A nanobody against a Chryseobacterium DUF1573 domain-containing protein

The starting design is a 114-residue nanobody that lies against strands and loops of a DUF1573 domain-containing protein from Chryseobacterium, using its framework as well as its three CDR loops. All structures and binding effects here are a prediction model's estimates, and none is measured.

Target sequence: MKKKEDGTTVDFGTLKKKNILSKNYSFKYINQMHDTLKVYGVLDGCDCTTSKVKEGLYSKNDTIIVETSYNPNKYKDKGLIVKQIFLVTNKTISKYDTIYPFTLKGIVE

Starting binder: QVQLVETGGGLVQPGGSLRLSCTASGFTFSDSIMTWYRQAPGKQRELVAVILTDEGLSNYTDSVRGRFTISRDNTKNMVYLQMNSLKPEDTAVYYCNVFRSSSWGQGTQVTVSS

Co-folded model of the target and the binder:
Amino acid sequence: MKKKEDGTTVDFGTLKKKNILSKNYSFKYINQMHDTLKVYGVLDGCDCTTSKVKEGLYSKNDTIIVETSYNPNKYKDKGLIVKQIFLVTNKTISKYDTIYPFTLKGIVE
Amino acid sequence: QVQLVETGGGLVQPGGSLRLSCTASGFTFSDSIMTWYRQAPGKQRELVAVILTDEGLSNYTDSVRGRFTISRDNTKNMVYLQMNSLKPEDTAVYYCNVFRSSSWGQGTQVTVSS
Repeated sequence: MKKKEDGTTVDFGTLKKKNILSKNYSFKYINQMHDTLKVYGVLDGCDCTTSKVKEGLYSKNDTIIVETSYNPNKYKDKGLIVKQIFLVTNKTISKYDTIYPFTLKGIVE
Repeated sequence: QVQLVETGGGLVQPGGSLRLSCTASGFTFSDSIMTWYRQAPGKQRELVAVILTDEGLSNYTDSVRGRFTISRDNTKNMVYLQMNSLKPEDTAVYYCNVFRSSSWGQGTQVTVSS
């Protein structure tokens, strides 16, 4: 069984940016590895989002929650939107040897 | 404190290659996660690649995955970005940075044009 939907992608549907300055979204990742993960933080894929995560150690089965604020007006986003936020950890994930991208997607009118 | 100097940009034709270099100082380089960002005029500054401290673990945005390679040399305090199969949409000023720094270098211009 491959990776299932586990909260790493958020589809916000359709936003009318004249009515919303910024909107908040949550991403979830459950550490299913035997190794404890050290979470250094998150990298926003663009300066149009501001994201945060509780830094520190996450044991097997702990849930990592990333909170993201997205401002569609900063660069006048319109149409199909795909933004990425990257969870930054210490490389202890044996089956996933890259940093995990979270995806925020939707349509801005 | 943090100082970053990007070099290696230039004008290339589509399908060409460039190798960017970043000289870093003012922090313990070998313990630091390093990044490349890019920004075209009037556009968002966007992440391109990230490289961790140990074993050179890296990740890329989807727009560059498979075409760009980030690497580091801890003995020289340098980060590199090998850019292959360049496209006009890769045209931007490229910046390296250390994770969580708000200090930016001047960047290096990459222009992909026929």

Numbering runs sequentially along each chain and follows no antibody scheme. Binder T35, L47, V50 and F99 gather around the target's L43, while I33 rests on target Y40. In CDR2, V50, L52 and N59 meet target I99, and in CDR3, R100 forms a salt bridge with target E55. Framework residues R45 and L47 make backbone hydrogen bonds to D47 and G45 in a target loop.

The first step combines V to L at position 50, D to N at 54, N to R at 59 and F to Y at 99, and likely makes a looser binder than the start. R59 trades a hydrogen bond to the target backbone for a salt bridge with target D97. Y99 bonds to the backbone of target V42 but leaves Y40 and V88. L50 reaches target V88, and N54 loses target K91. The binder also shifts, breaking the backbone bonds between its R45 and target D47. That loss may outweigh the new contacts, though no single replacement can be blamed. The start remains the current lead.

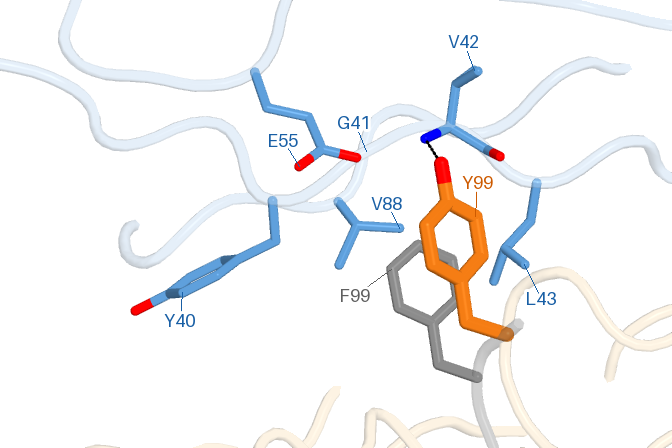
F to Y at position 99, with the old side chain gray, the new one orange and target residues, including Y40, V42, L43 and V88, blue. Each close-up shows one of several predicted models, with close polar atoms joined by dashes; the text goes by what most predictions agree on, which may be fewer bonds.

For R to L at position 100, the model expects binding to hold. Leucine gives up both the salt bridge to target E55 and a hydrogen bond to the backbone of target Y40. These links apparently add little, perhaps because water competes for them. The current lead keeps its arginine.

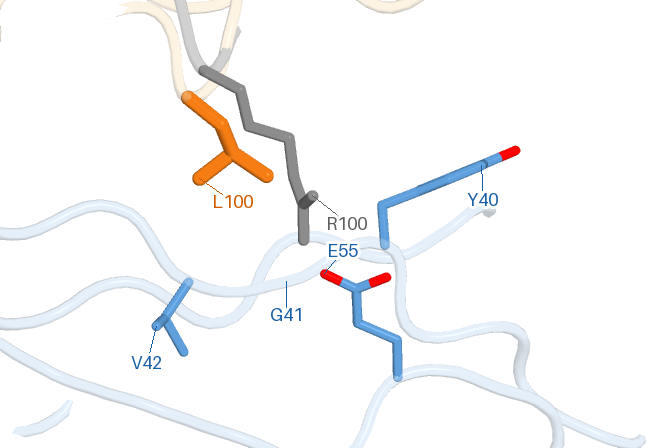
R to L at position 100, beside target Y40, V42 and E55.

Against the current lead, I to M at position 33 is predicted to be equivalent. The side chain moves from target Y40 to V88, plausibly one hydrophobic contact exchanged for another. New framework hydrogen bonds to target D44 and Y75 bring no net benefit, and the replacement is not kept.

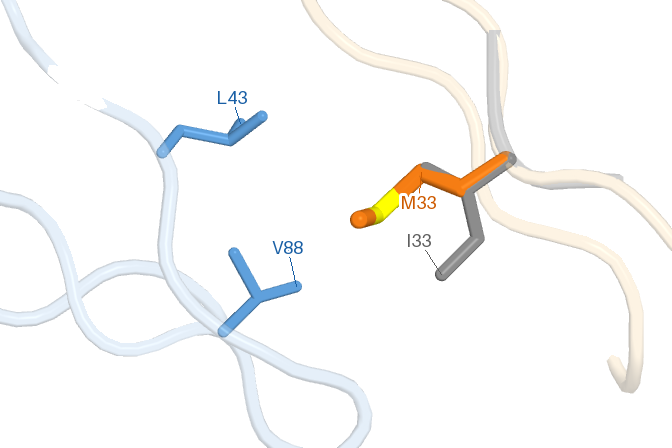
I to M at position 33 near target L43 and V88, with the old binder laid onto the new pose.

Changing L to D at position 52 likely makes the binder looser than the current lead. Leucine lies against target I99, whereas aspartate only grazes it and the nearby T89 and T98. The probable cost is lost hydrophobic packing, together with a charge placed by a nonpolar surface without a partner. Leucine stays.

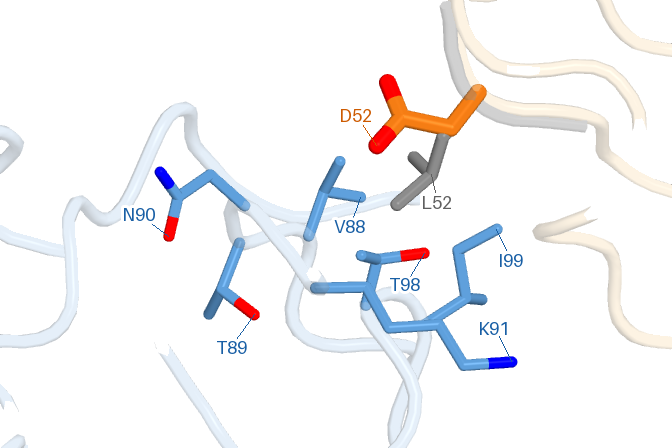
L to D at position 52, among target V88, T89, T98 and I99.

For F to I at position 99, the model expects binding to rise. Isoleucine keeps the ring's contacts with target G41, L43 and V88 while releasing Y40 and V42. In the framework, Y37 gains a hydrogen bond to the backbone of target D44, Q39 gains one to target Y75, and R45 settles against target D47. A more compact side chain may seat the binder better, although the same framework contacts appear with M33 to no advantage. This design becomes the current lead.

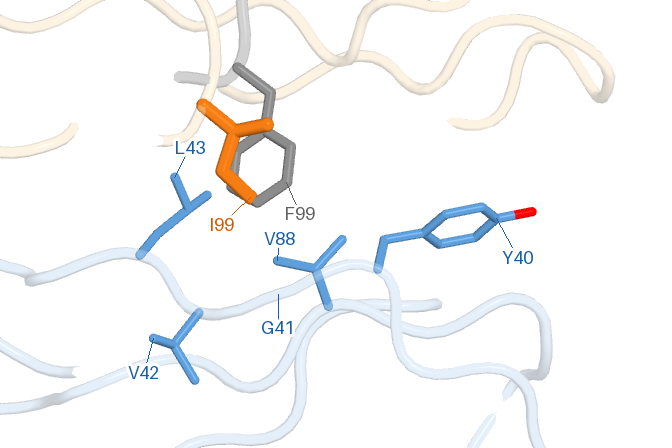
F to I at position 99, facing target Y40, G41, V42, L43 and V88.

Compared with the new lead, S to M at position 58 is computed to be equivalent. Serine only brushes target D97, and methionine finds no lasting partner, so its added hydrophobic surface seems to go unused. It is not carried forward.

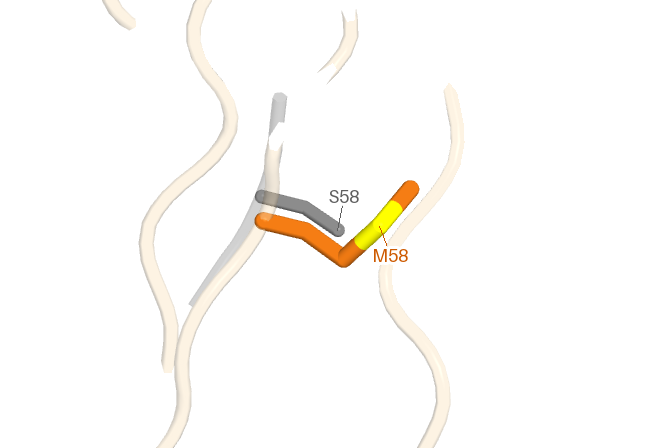
S to M at position 58, with no target residue near enough to draw.

Together, T to W at position 35, S to K at 58, I to V at 99 and R to K at 100 likely make a much looser binder. W35 still meets target L43, K100 retains the salt bridge, and K58 stays peripheral. However, V99 loses target G41 and V88, and the framework loses its hydrogen bonds to target D44 and D47. A bulky tryptophan may prop the surfaces apart while valine underfills its site, but these effects cannot be separated. The set is dropped.

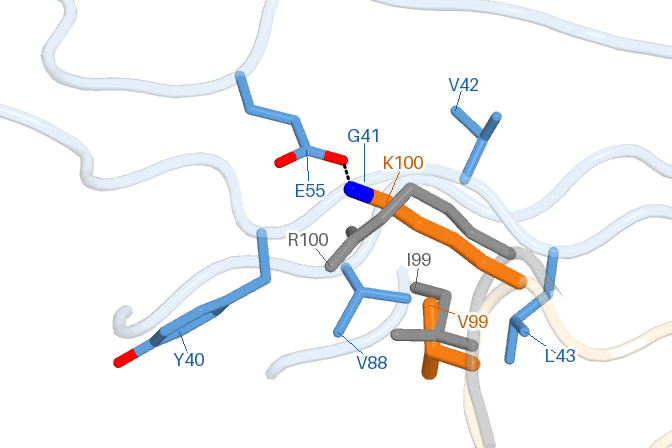
I to V at position 99 and R to K at 100, near target G41, L43, E55 and V88.

For D to G at position 54, predicted binding holds. In the current lead the aspartate has no persistent contact with the target, and glycine has none either, so there seems little to lose or gain. D54 remains.

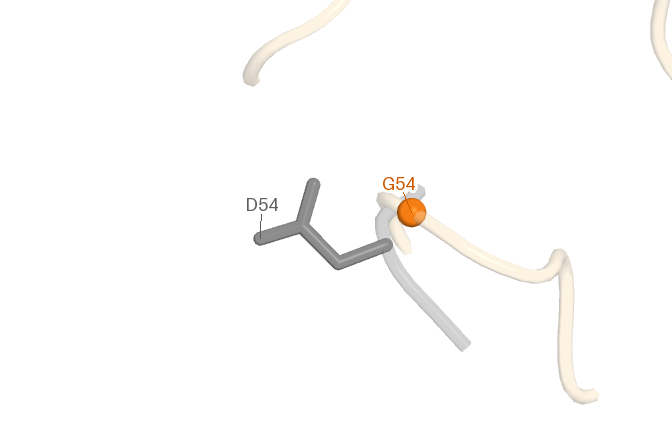
D to G at position 54, with no target residue within drawing range.

The next step joins T to G at position 35, L to I at 52, L to E at 57 and R to G at 100, and is predicted to be far weaker than the current lead. The original residues touch target L43, T98, Y40 and E55. The model cannot place the variant reliably, so there are no new contacts to explain the result. Two glycines could remove packing and loosen the backbone, but this is conjecture. None is retained.

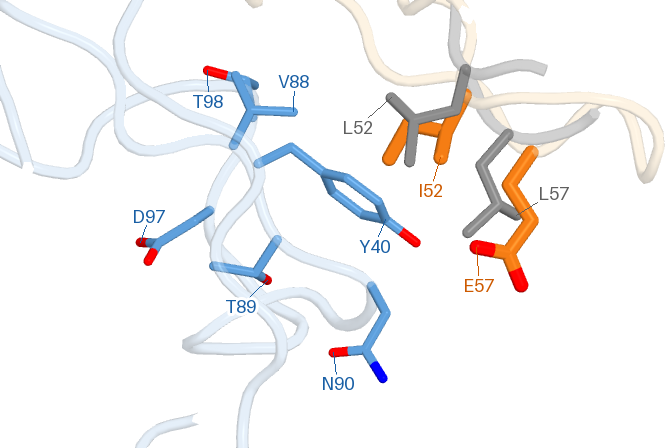
L to I at position 52 and L to E at 57, shown with target Y40, V88, D97 and T98.

Replacing S with A at position 58 likely leaves the binder neither tighter nor looser. Only the glancing contact with target D97 disappears, which suggests again that this side chain contributes little. The current lead is unchanged.

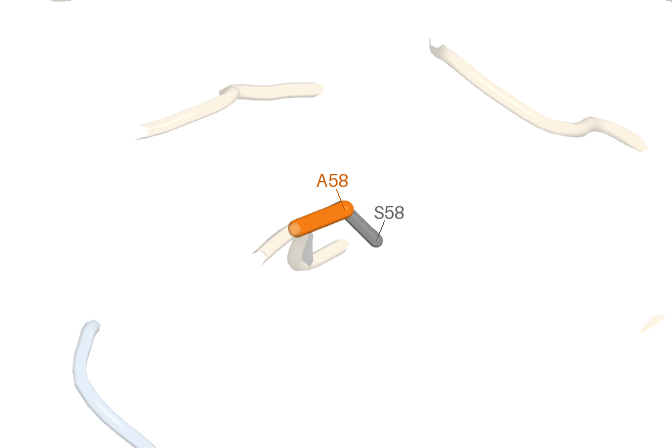
S to A at position 58, with no target residue close enough to show.

For L to T at position 52, L to Q at 57, S to H at 58 and N to Y at 59, the model expects binding to hold. T52 and H58 merely skim the target, while Q57 turns packing against target T98 into a hydrogen bond. Y59 loses a bond to the backbone of target D97 but spreads across target F86 and I99. Gains and losses may cancel, and the set is not adopted.

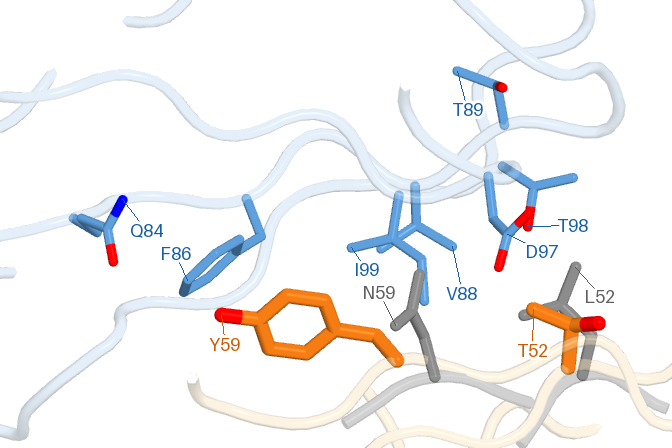
N to Y at position 59 and L to T at 52, by target F86, V88, T98 and I99.

Set against the current lead, T to F at position 35, V to L at 50, L to S at 57 and R to H at 100 give weaker modelled binding. F35 and L50 keep the same partners despite their added bulk, S57 loses target T98, and H100 replaces the salt bridge to target E55 with a hydrogen bond. Binder L47 also stops packing against target G45. Crowding around target L43 is one possible cause, and the lead stands.

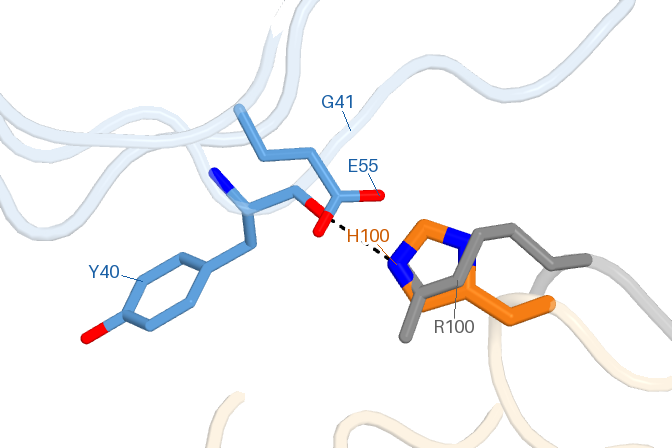
R to H at position 100, beside target Y40, G41 and E55.

Combining V to M at position 50, L to Q at 52, I to Y at 99 and R to I at 100 likely makes the binder much looser. M50 exchanges target I99 for V88, and I100 loses steady contact. Q52 and Y99 bond to the target backbone at T89 and V42, respectively, but Y99 leaves target V88, as it does in the first step. The new hydrogen bonds may not repay the cost of bringing polar groups onto a hydrophobic patch. All four are discarded.

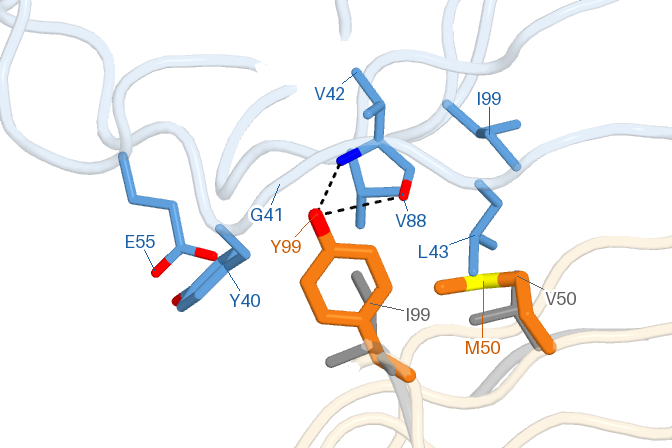
I to Y at position 99 and V to M at 50, with target V42, L43, V88 and I99.

For R to N at position 100, binding is expected to hold. Asparagine hydrogen-bonds to target E55 but lacks the salt bridge and the bond to target Y40. As with leucine, the charge appears dispensable. The current lead stays as it is.

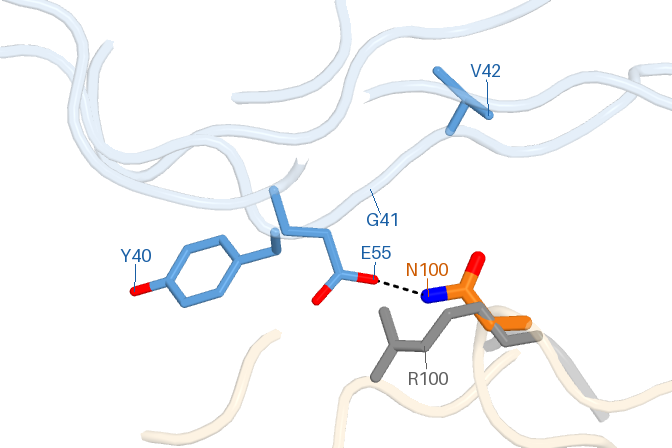
R to N at position 100, near target Y40, V42 and E55.

Relative to the current lead, I to V at position 33, T to P at 53, L to P at 57 and S to A at 58 give stronger predicted binding. V33 keeps target Y40 and adds V88. P53 rests on target Y40, where threonine has no steady contact, and the unchanged L52 now reaches target V88. P57 only grazes target T98, and A58 makes no lasting contact. Proline stacks well on aromatic rings and restricts the backbone, so it may both extend the packing and steady CDR2. The credit belongs to the group, which is carried forward as the current lead.

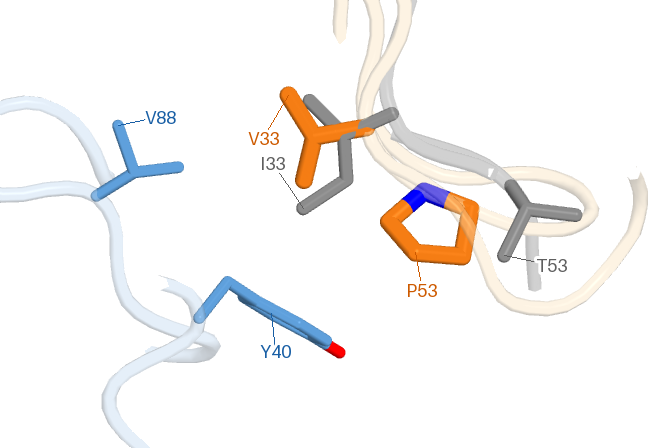
I to V at position 33 and T to P at 53, with target Y40 and V88.

Made on this lead, R to N at position 100 likely leaves the binder neither tighter nor looser. Hydrogen bonds to target E55 and the backbone of target Y40 take the place of the salt bridge, apparently an even trade. Arginine is retained.

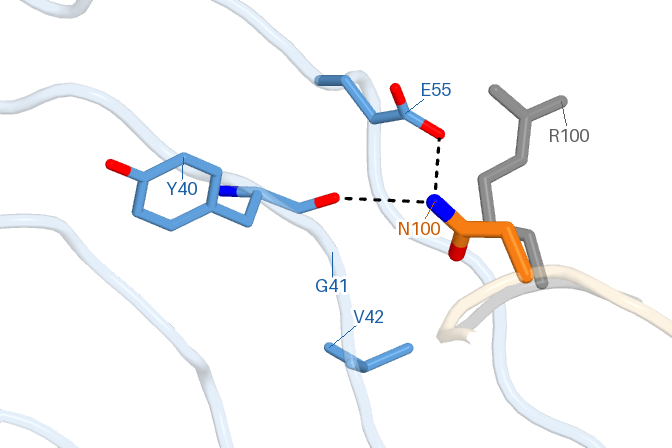
R to N at position 100, alongside target Y40, G41, V42 and E55.

For L to G at position 52, P to Y at 53, P to N at 57 and N to K at 59, the model expects binding to fall sharply. The binder adopts a different pose. G52 loses leucine's hold on target Y40, V88 and T98, Y53 lands on the target loop from G45 to D47, and N57 and K59 move onto target L43. Removing the leucine and both prolines plausibly undoes the shape that fits CDR2 to its site. The set is not kept.

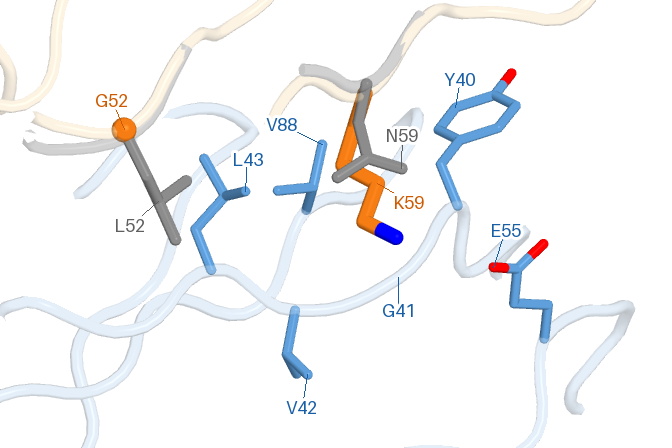
N to K at position 59 and L to G at 52 near target G41, L43 and V88, with the old binder laid onto the new pose.

The best design overall carries F to I at position 99 together with I to V at 33, T to P at 53, L to P at 57 and S to A at 58. It is predicted to bind far better than the start, with a confidently modelled interface.

Final binder: QVQLVETGGGLVQPGGSLRLSCTASGFTFSDSVMTWYRQAPGKQRELVAVILPDEGPANYTDSVRGRFTISRDNTKNMVYLQMNSLKPEDTAVYYCNVIRSSSWGQGTQVTVSS

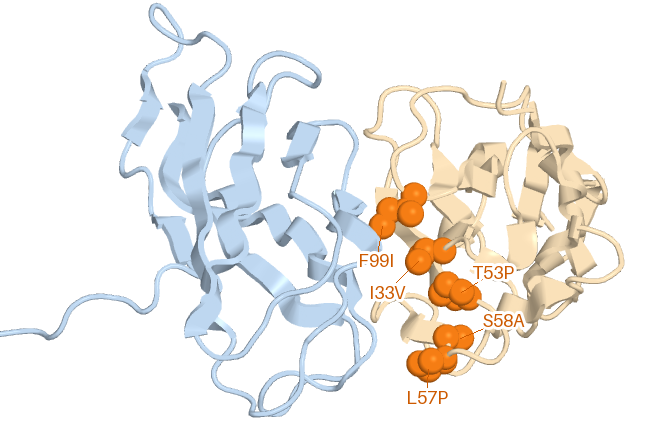
The final complex, with the target pale blue, the binder pale orange and side chains that differ from the start as orange spheres.

The predictions favor a binder that covers the target's Y40, L43, V88 and I99 with compact, mostly nonpolar side chains. Isoleucine at binder position 99 is the one replacement that helps on its own. Leucine suits position 52, although threonine is tolerated amid other changes, and V33 and P53, introduced as part of a group, pack against target Y40. T35 and V50 fit around target L43, while framework Y37, Q39, Q44, R45 and L47 hold the target's D44 to D47 stretch and Y75 through hydrogen bonds and packing. Binder positions 54, 58 and 100 accept every single replacement tried.

The predictions argue against aspartate at binder position 52 and against changes that break the framework's backbone bonds to the target. Less certainly, since the evidence comes from combined replacements, they also disfavor extra bulk at 35 or 50, tyrosine at 99, and glycine in place of the packing side chains at 35 or 52.